Interviewer: The target is a BrnT family toxin: MPLQIEFDPAKEATNLRVHGVSLAQAEALLEGFTVLQQDERFNYGETRIIAIGEIAGVEFTCVYTRRGEAYRVISLRRASRRERDVYREAKAAAARGEET

The starting binder is an antibody Fv: VH: QVQLQQSDAELVKPGASVKISCKASGYTFTSSSMHWAKQKPEQGLEWIGYIIIAYDITKYNEKFKGKATLTADKSSSTAYMQLNSLTSEDSAVYFCKRGVIDHWGQGTTLTVSS VL: DIQMTQSPASLSVSVGETVTITCRASENIDEFLAWYQQKQGKSPQLLVYAASSLADGVPSRFSGSGSGTQYSLKINSLQSEDFGSYYCQHDYDDPETFGGGTRLEIK

Here is the predicted structure of the unmutated complex.
Amino acid sequence: MPLQIEFDPAKEATNLRVHGVSLAQAEALLEGFTVLQQDERFNYGETRIIAIGEIAGVEFTCVYTRRGEAYRVISLRRASRRERDVYREAKAAAARGEET
Amino acid sequence: QVQLQQSDAELVKPGASVKISCKASGYTFTSSSMHWAKQKPEQGLEWIGYIIIAYDITKYNEKFKGKATLTADKSSSTAYMQLNSLTSEDSAVYFCKRGVIDHWGQGTTLTVSS
Amino acid sequence: DIQMTQSPASLSVSVGETVTITCRASENIDEFLAWYQQKQGKSPQLLVYAASSLADGVPSRFSGSGSGTQYSLKINSLQSEDFGSYYCQHDYDDPETFGGGTRLEIK
Repeated sequence: MPLQIEFDPAKEATNLRVHGVSLAQAEALLEGFTVLQQDERFNYGETRIIAIGEIAGVEFTCVYTRRGEAYRVISLRRASRRERDVYREAKAAAARGEET
Repeated sequence: QVQLQQSDAELVKPGASVKISCKASGYTFTSSSMHWAKQKPEQGLEWIGYIIIAYDITKYNEKFKGKATLTADKSSSTAYMQLNSLTSEDSAVYFCKRGVIDHWGQGTTLTVSS
Repeated sequence: DIQMTQSPASLSVSVGETVTITCRASENIDEFLAWYQQKQGKSPQLLVYAASSLADGVPSRFSGSGSGTQYSLKINSLQSEDFGSYYCQHDYDDPETFGGGTRLEIK
């Protein structure tokens, strides 16, 4: 089944203005290899997840929550240098079939 | 409630090694990275490195390569930092912290004295 | 390494005043900037992340701003509990680095 992506229209407008990318593009990121961490910066409601992944070969970072089967996407931006380095290392390790 | 409980203060001689622990509770240990920082009295903070626990990825500040070794034990939800070949320059308070900017442990004071 | 230059190093002000602390990064850090408060003998506590996002439980008199290489923390209407040390930190690249700190004292 395709991923169920949803987002707040106000967050979409902000993300387009600030980062130049639509939250709808998070589907491509979430369908691929991702490095996942819990977003500890936001802590008194639903758990937010930080996902580092790719859209068309370019590394992005997505923040989302789960709402049932849906991914409620909160932000999407280009990955930092640190995030790209972590992602590349994790992806390389996964391709070798290692880490277990 | 998130808690990071660090091991007690250490007094050690030059040349020794020490292993500082950071026991995590109140969250899923493997869902976050663990960072370590050094603070000397009346000085700024220095980042030592981190471990991304779920992926077993460690990264070190070049300044601390060979000095610090970061590990984690998933079964006890405890992160560790070992400091080797101690000198008086290693005397400081050391903090663990969850993720880049989130919760900090209470600090562990290390005193290296002859 | 990306260096963070924080100013002023110390500041003496009265309760009720407004202060601004600045950090300059040696290269673009694209808003990967946090602000911490540290009381003497205690661990740092997060005030602001992502340059302008206020951490949970932090009073609205605190605000962060900036982009590129220039960032600021503003504290409106200072309270007695706001005195202590403040640090900026980037996490754009490895190593992450901290500003040199600002000690905020009661005048």

Where do they meet?

Designer: The heavy chain covers the target's V35 to Q38 strand, the loop after it, and a helix face bearing V86, E89 and A90. The light chain mainly meets an arginine-rich patch around R77, S80, R81 and R82. Target residues have no prefix, H: and L: mark the heavy and light chains, and numbering runs sequentially along each chain. Every structure and outcome here comes from computational prediction, with nothing measured in a lab. Each round makes a mutation in the best design so far, which I call the reference.

Interviewer: Is H:Y55I, in CDR-H2, likely to gain or lose affinity?

Designer: Likely to lose a great deal. The tyrosine lies against V35 and hydrogen-bonds to the backbone of L36. Isoleucine has neither its reach nor its hydroxyl, which may explain the loss, though the variant's placement is too uncertain to show its contacts.

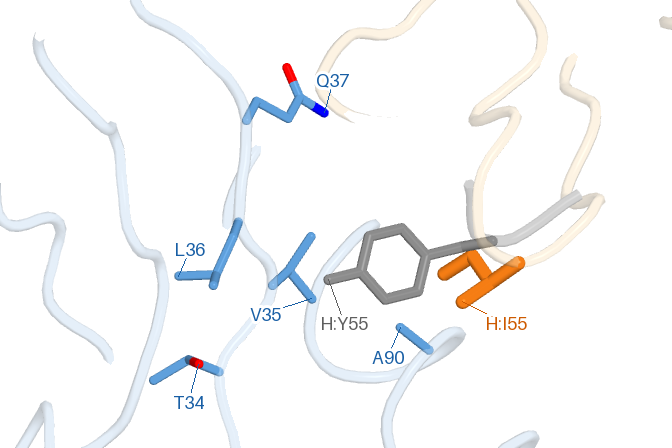
H:Y55I near target V35, L36 and A90, with the old side chain gray, the new one orange and target residues blue. Here and below, any dashes link polar atoms that lie close in one sampled model; the text counts only contacts that most of the models share.

Interviewer: Frankly, is H:D102P in CDR-H3 good or bad news for binding?

Designer: Bad news: predicted binding suffers. The aspartate rests against E40, and the proline variant has no reliable bound structure. Proline restricts the backbone and might distort the loop, but that is conjecture.

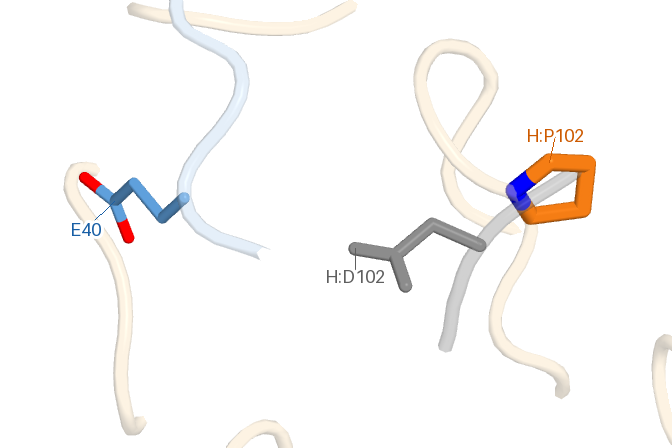
H:D102P beside target E40.

Interviewer: Pick the word for binding with H:I52F in CDR-H2: stronger or weaker?

Designer: Stronger, by prediction, so this becomes the reference. Isoleucine touches only V86, while phenylalanine spans V35, Q37 and V86, apparently filling the space between strand and helix. Elsewhere, H:V100 gains contact with Q37 and I50, and H:R98 forms a salt bridge with D39.

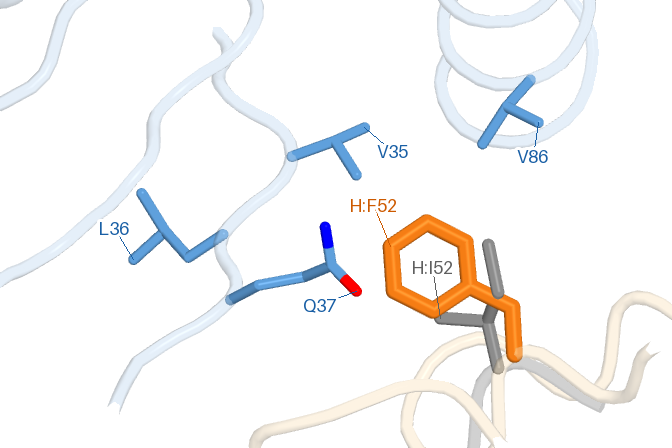
H:I52F among target V35, Q37 and V86.

Interviewer: Should L:D94F in CDR-L3 gain or lose affinity?

Designer: Likely neither; affinity probably holds, and the reference stays. A salt bridge to R82 gives way to ring packing against R82 and V86. The heavy chain also gains contacts with E40 and loses some with Q37, Q38 and R82, so the trades may cancel.

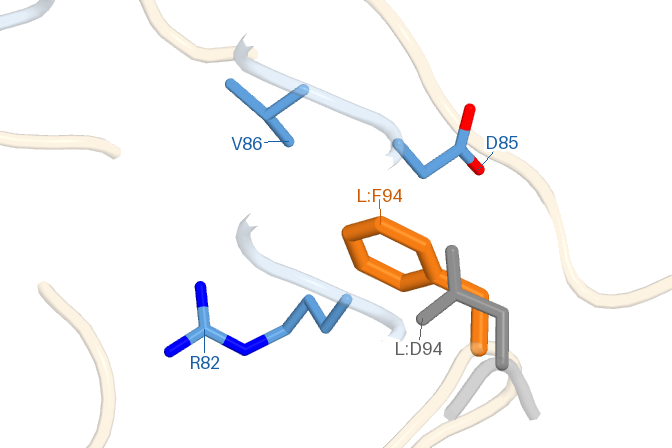
L:D94F near target R82, D85 and V86.

Interviewer: Is H:S31N in CDR-H1 good or bad news?

Designer: Bad news: binding is expected to fall. Both residues pair backbone to backbone with Q38, but asparagine loses serine's additional hydrogen bond and packing there. The bond from H:S33 to Q37 goes too. The smaller side chain seems to fit this strand better.

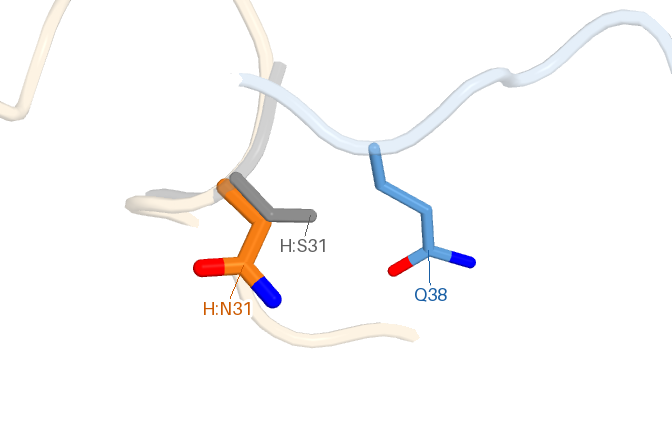
H:S31N beside target Q38.

Interviewer: Stronger or weaker with L:Y92F in CDR-L3?

Designer: Neither; predicted binding is about equal, so tyrosine stays. Phenylalanine keeps the packing against S80 and R81 and the backbone hydrogen bonds along S80 to R82. The hydroxyl looks dispensable, as does the salt bridge from H:R98 to D39, which disappears.

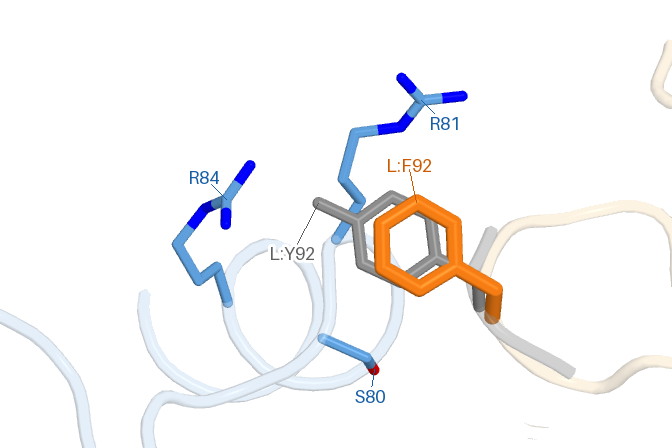
L:Y92F near target S80, R81 and R84.

Interviewer: Would you expect L:F32I in CDR-L1 to gain or lose affinity?

Designer: I expect it to lose affinity. Both side chains touch R77 and S80, so the contacts alone don't explain it. A flat ring may cover that surface better than a branched chain.

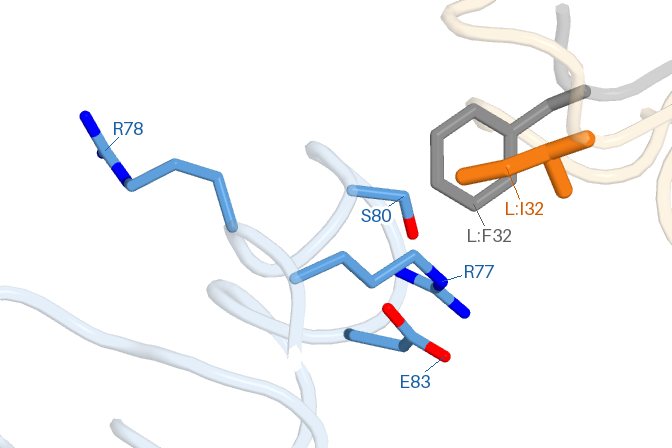
L:F32I near target R77, S80 and E83.

Interviewer: What's the news for binding with L:Y92N?

Designer: Predicted binding suffers. Asparagine keeps the backbone pairing with R81 and R82, but loses the bond to S80 and the packing against S80 and R81. Heavy-chain contacts shift as well. Since phenylalanine is tolerated, the ring is probably what matters.

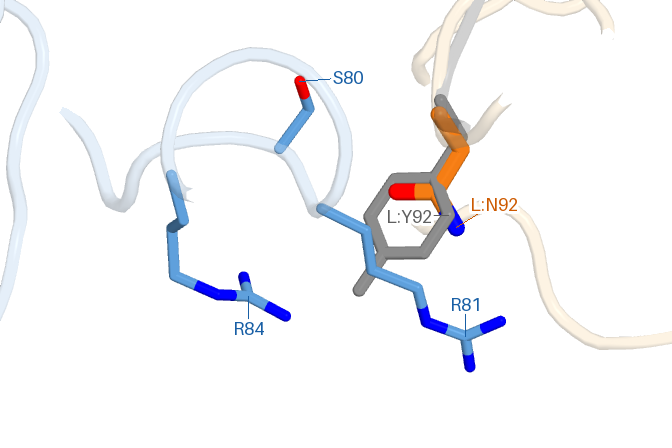
L:Y92N near target S80, R81 and R84.

Interviewer: Which word fits H:Y50P in CDR-H2, stronger or weaker?

Designer: Much weaker, in the prediction. Tyrosine lies against R82, which proline hardly reaches, and H:F52 loses contact with V35. New contacts with E40, R41 and Y44 apparently can't compensate. Proline may both leave a gap and disturb the backbone supporting this loop.

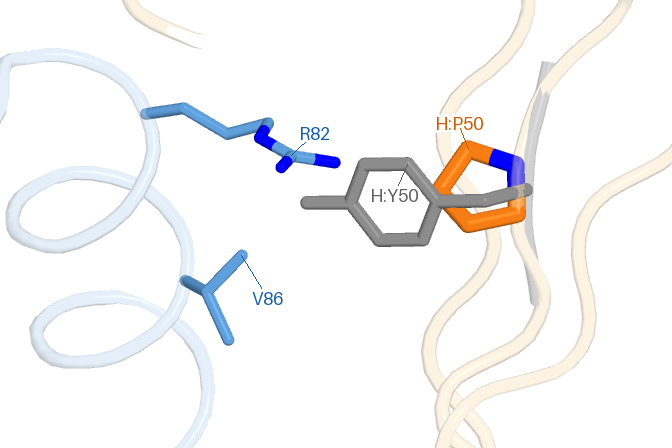
H:Y50P near target R82 and V86.

Interviewer: Is H:I101S in CDR-H3 likely to gain or lose affinity?

Designer: Likely to gain, and it joins H:I52F in the reference. Isoleucine contacts D39 and R41, whereas serine sits against E40. Its neighbor H:V100 gains a backbone-to-backbone hydrogen bond with E40, H:S31 gains a bond to Q38, and H:R98 trades its D39 salt bridge for contact with E40. A small polar residue may let CDR-H3 settle closer to this charged loop.

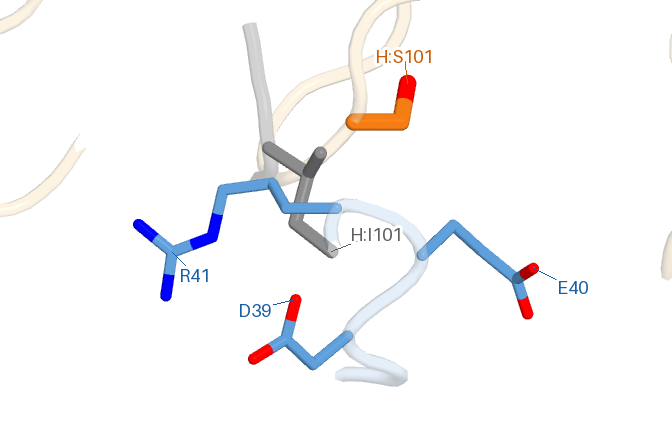
H:I101S beside target D39, E40 and R41.

Interviewer: Is L:L54V in CDR-L2 good or bad news?

Designer: Neutral news for predicted binding, so it isn't kept. Leucine only grazes F42 and valine makes no consistent contact, so there seems little to lose.

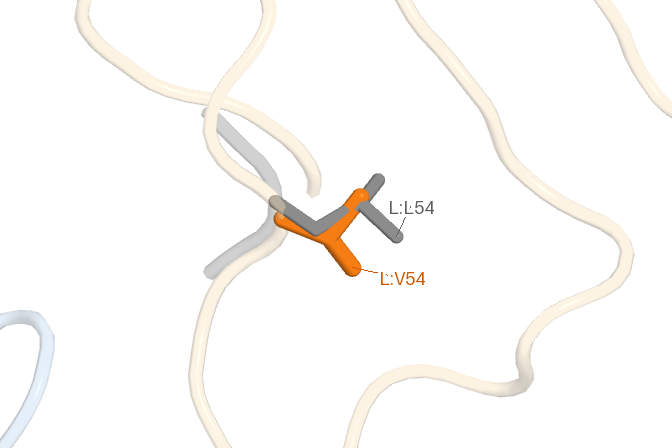
L:L54V, with no target residue close enough to draw.

Interviewer: Stronger or weaker with H:F52W?

Designer: Neither; modelled binding is about equal, and phenylalanine stays. Tryptophan touches the same V35, Q37 and V86. The site appears to have room for the larger ring but nothing more to offer it.

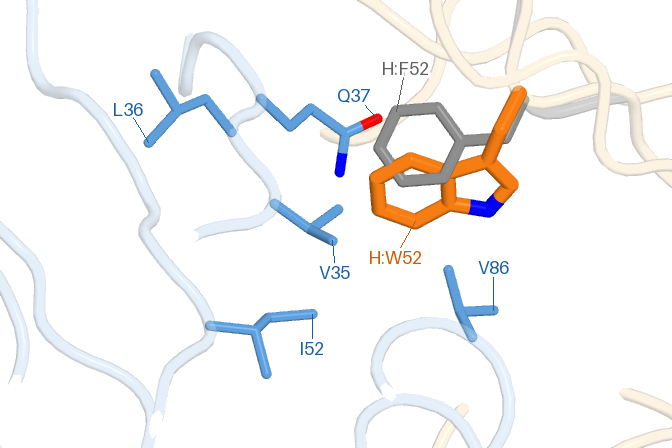
H:F52W among target V35, Q37 and V86.

Interviewer: Should H:Y55V gain or lose affinity?

Designer: It is likely to lose affinity. In this reference, tyrosine touches V35 and A90 and bonds to the L36 backbone. Valine keeps no stable contact with the target, presumably because it is too short.

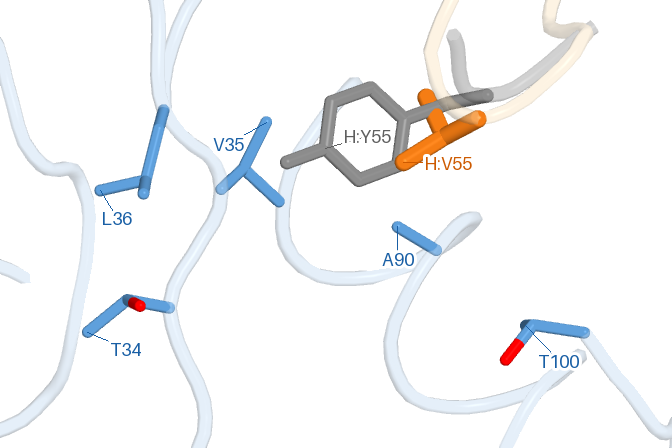
H:Y55V near target V35, L36 and A90.

Interviewer: And H:Y55S, good news or bad?

Designer: Bad news: predicted binding drops sharply. Serine has a hydroxyl, but probably can't carry it as far as L36 or replace the ring against V35 and A90. That is an inference, since this variant can't be placed with confidence.

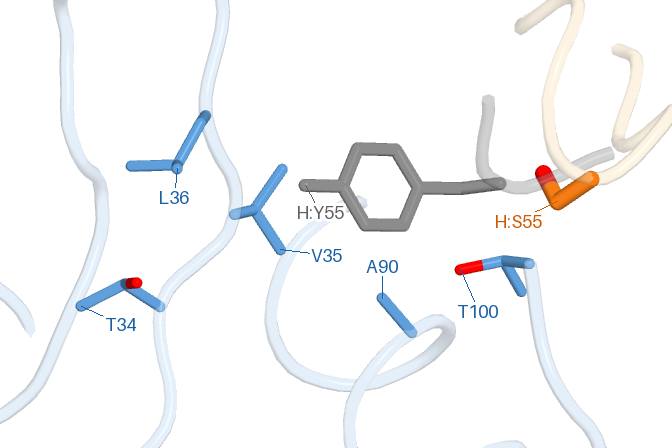
H:Y55S laid onto the earlier design's pose, near target V35, L36 and A90.

Interviewer: Pick the word for L:F32Y: stronger or weaker?

Designer: Stronger, as computed, and it enters the reference. The ring still meets R77 and S80, and now also touches and hydrogen-bonds to E83, whose carboxylate is a natural partner for the added hydroxyl. That plausibly explains the gain. L:D30 also picks up a backbone hydrogen bond with R77, while H:Y55 loses contact with A90.

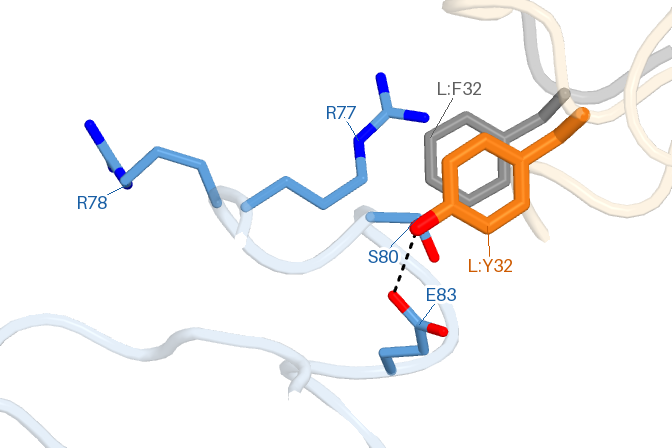
L:F32Y near target R77, S80 and E83.

Interviewer: Is H:Y55F likely to gain or lose affinity?

Designer: Likely to lose a lot. Phenylalanine still touches V35 and adds F33 and A90, but it can't bond to the L36 backbone. Other contacts shift too, with gains at Q37 and V86 and losses at F42 and Y44. Taken with isoleucine, valine and serine, this suggests the position needs a hydroxyl held at the full reach of a ring.

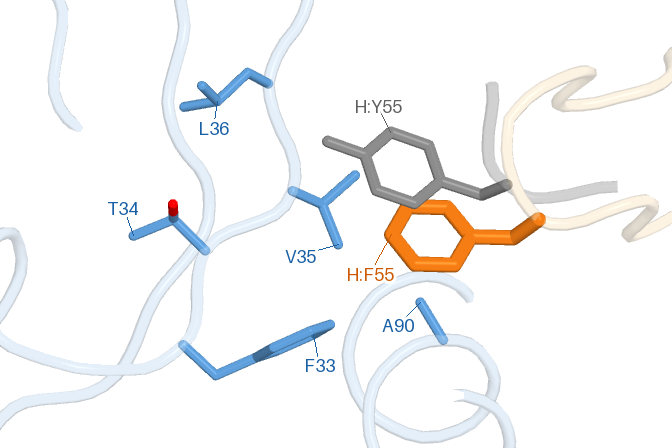
H:Y55F near target F33, V35, L36 and A90.

Interviewer: Frankly, is L:D93Y in CDR-L3 good or bad news?

Designer: Bad news: predicted binding suffers greatly. Tyrosine keeps contact with R81 but gives up the salt bridge. L:Y32 also loses its hold on E83, and L:D30 its bond with R77. Aspartate sits near the like-charged D85, yet pairing with R81 appears to be worth more than relieving that repulsion.

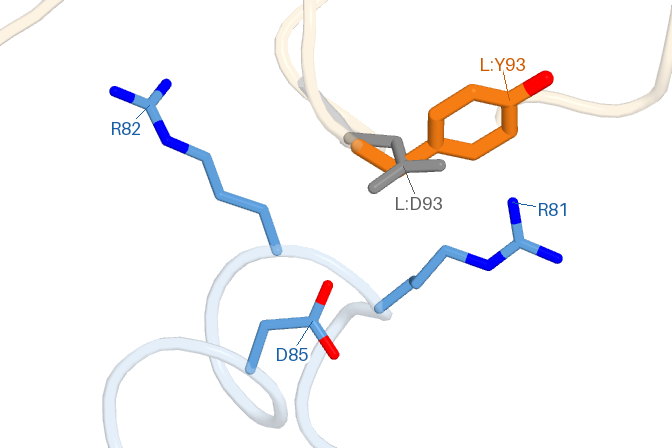
L:D93Y near target R81, R82 and D85.

Interviewer: Stronger or weaker with L:L54F?

Designer: Neither; expected binding is about equal, and leucine stays. Both residues merely brush F42, which fits a position at the margin of the interface.

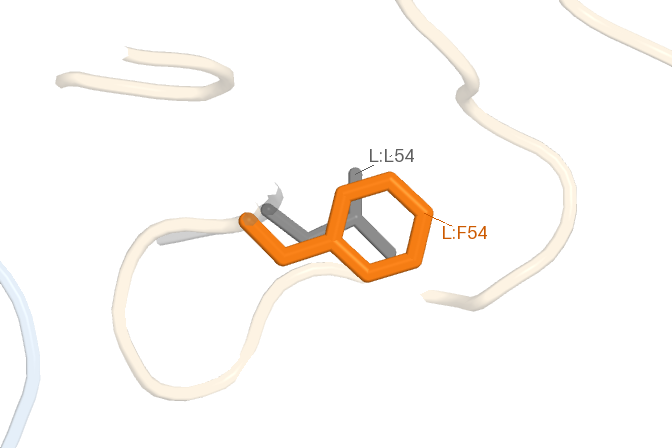
L:L54F, with no target residue close enough to draw.

Interviewer: Which design comes out best overall?

Designer: The one carrying H:I52F, H:I101S and L:F32Y. It is predicted to bind far better than the start, with a confidently modelled interface. Its sequence is: VH: QVQLQQSDAELVKPGASVKISCKASGYTFTSSSMHWAKQKPEQGLEWIGYIFIAYDITKYNEKFKGKATLTADKSSSTAYMQLNSLTSEDSAVYFCKRGVSDHWGQGTTLTVSS VL: DIQMTQSPASLSVSVGETVTITCRASENIDEYLAWYQQKQGKSPQLLVYAASSLADGVPSRFSGSGSGTQYSLKINSLQSEDFGSYYCQHDYDDPETFGGGTRLEIK

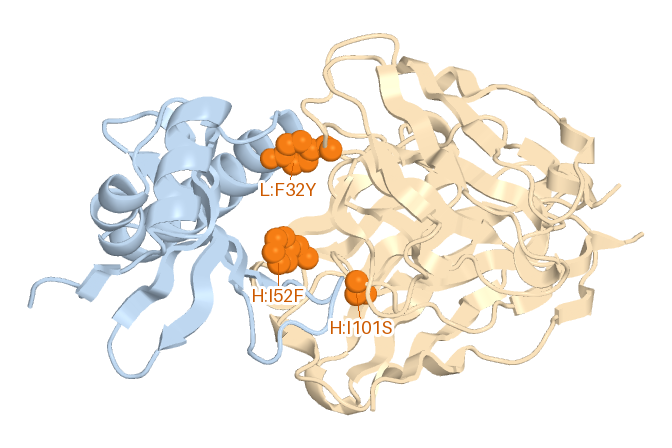
The whole final complex, with the target pale blue, the binder pale orange and the side chains that differ from the start as orange spheres.

Interviewer: So what does this target want from a binder?

Designer: Where its strand meets its helix, the predictions favor aromatic residues: tyrosine at H:55 to cover V35 and bond to the L36 backbone, phenylalanine or tryptophan at H:52 to span V35, Q37 and V86, and tyrosine at H:50 against R82. Along Q38 to E40, where the two backbones pair, they favor small serines at H:31 and H:101.

On the light chain, they favor tyrosine at L:32 to reach E83, a ring at L:92 against S80 and R81, and aspartate at L:93 to pair with R81. L:94 tolerates trading its salt bridge for ring packing, and L:54 makes little difference. Salt bridges from L:E27 to R81, L:E96 to R82 and H:K59 to E89 also line the modelled interface, though no round tests them.

The predictions argue against proline at H:50 or H:102, the bulkier residues tried at H:31 and H:101, and removing the ring at L:32 or L:92 or the charge at L:93. They also suggest judging each tyrosine hydroxyl by its partner: it is dispensable at L:92, helpful at L:32 and very costly to lose at H:55.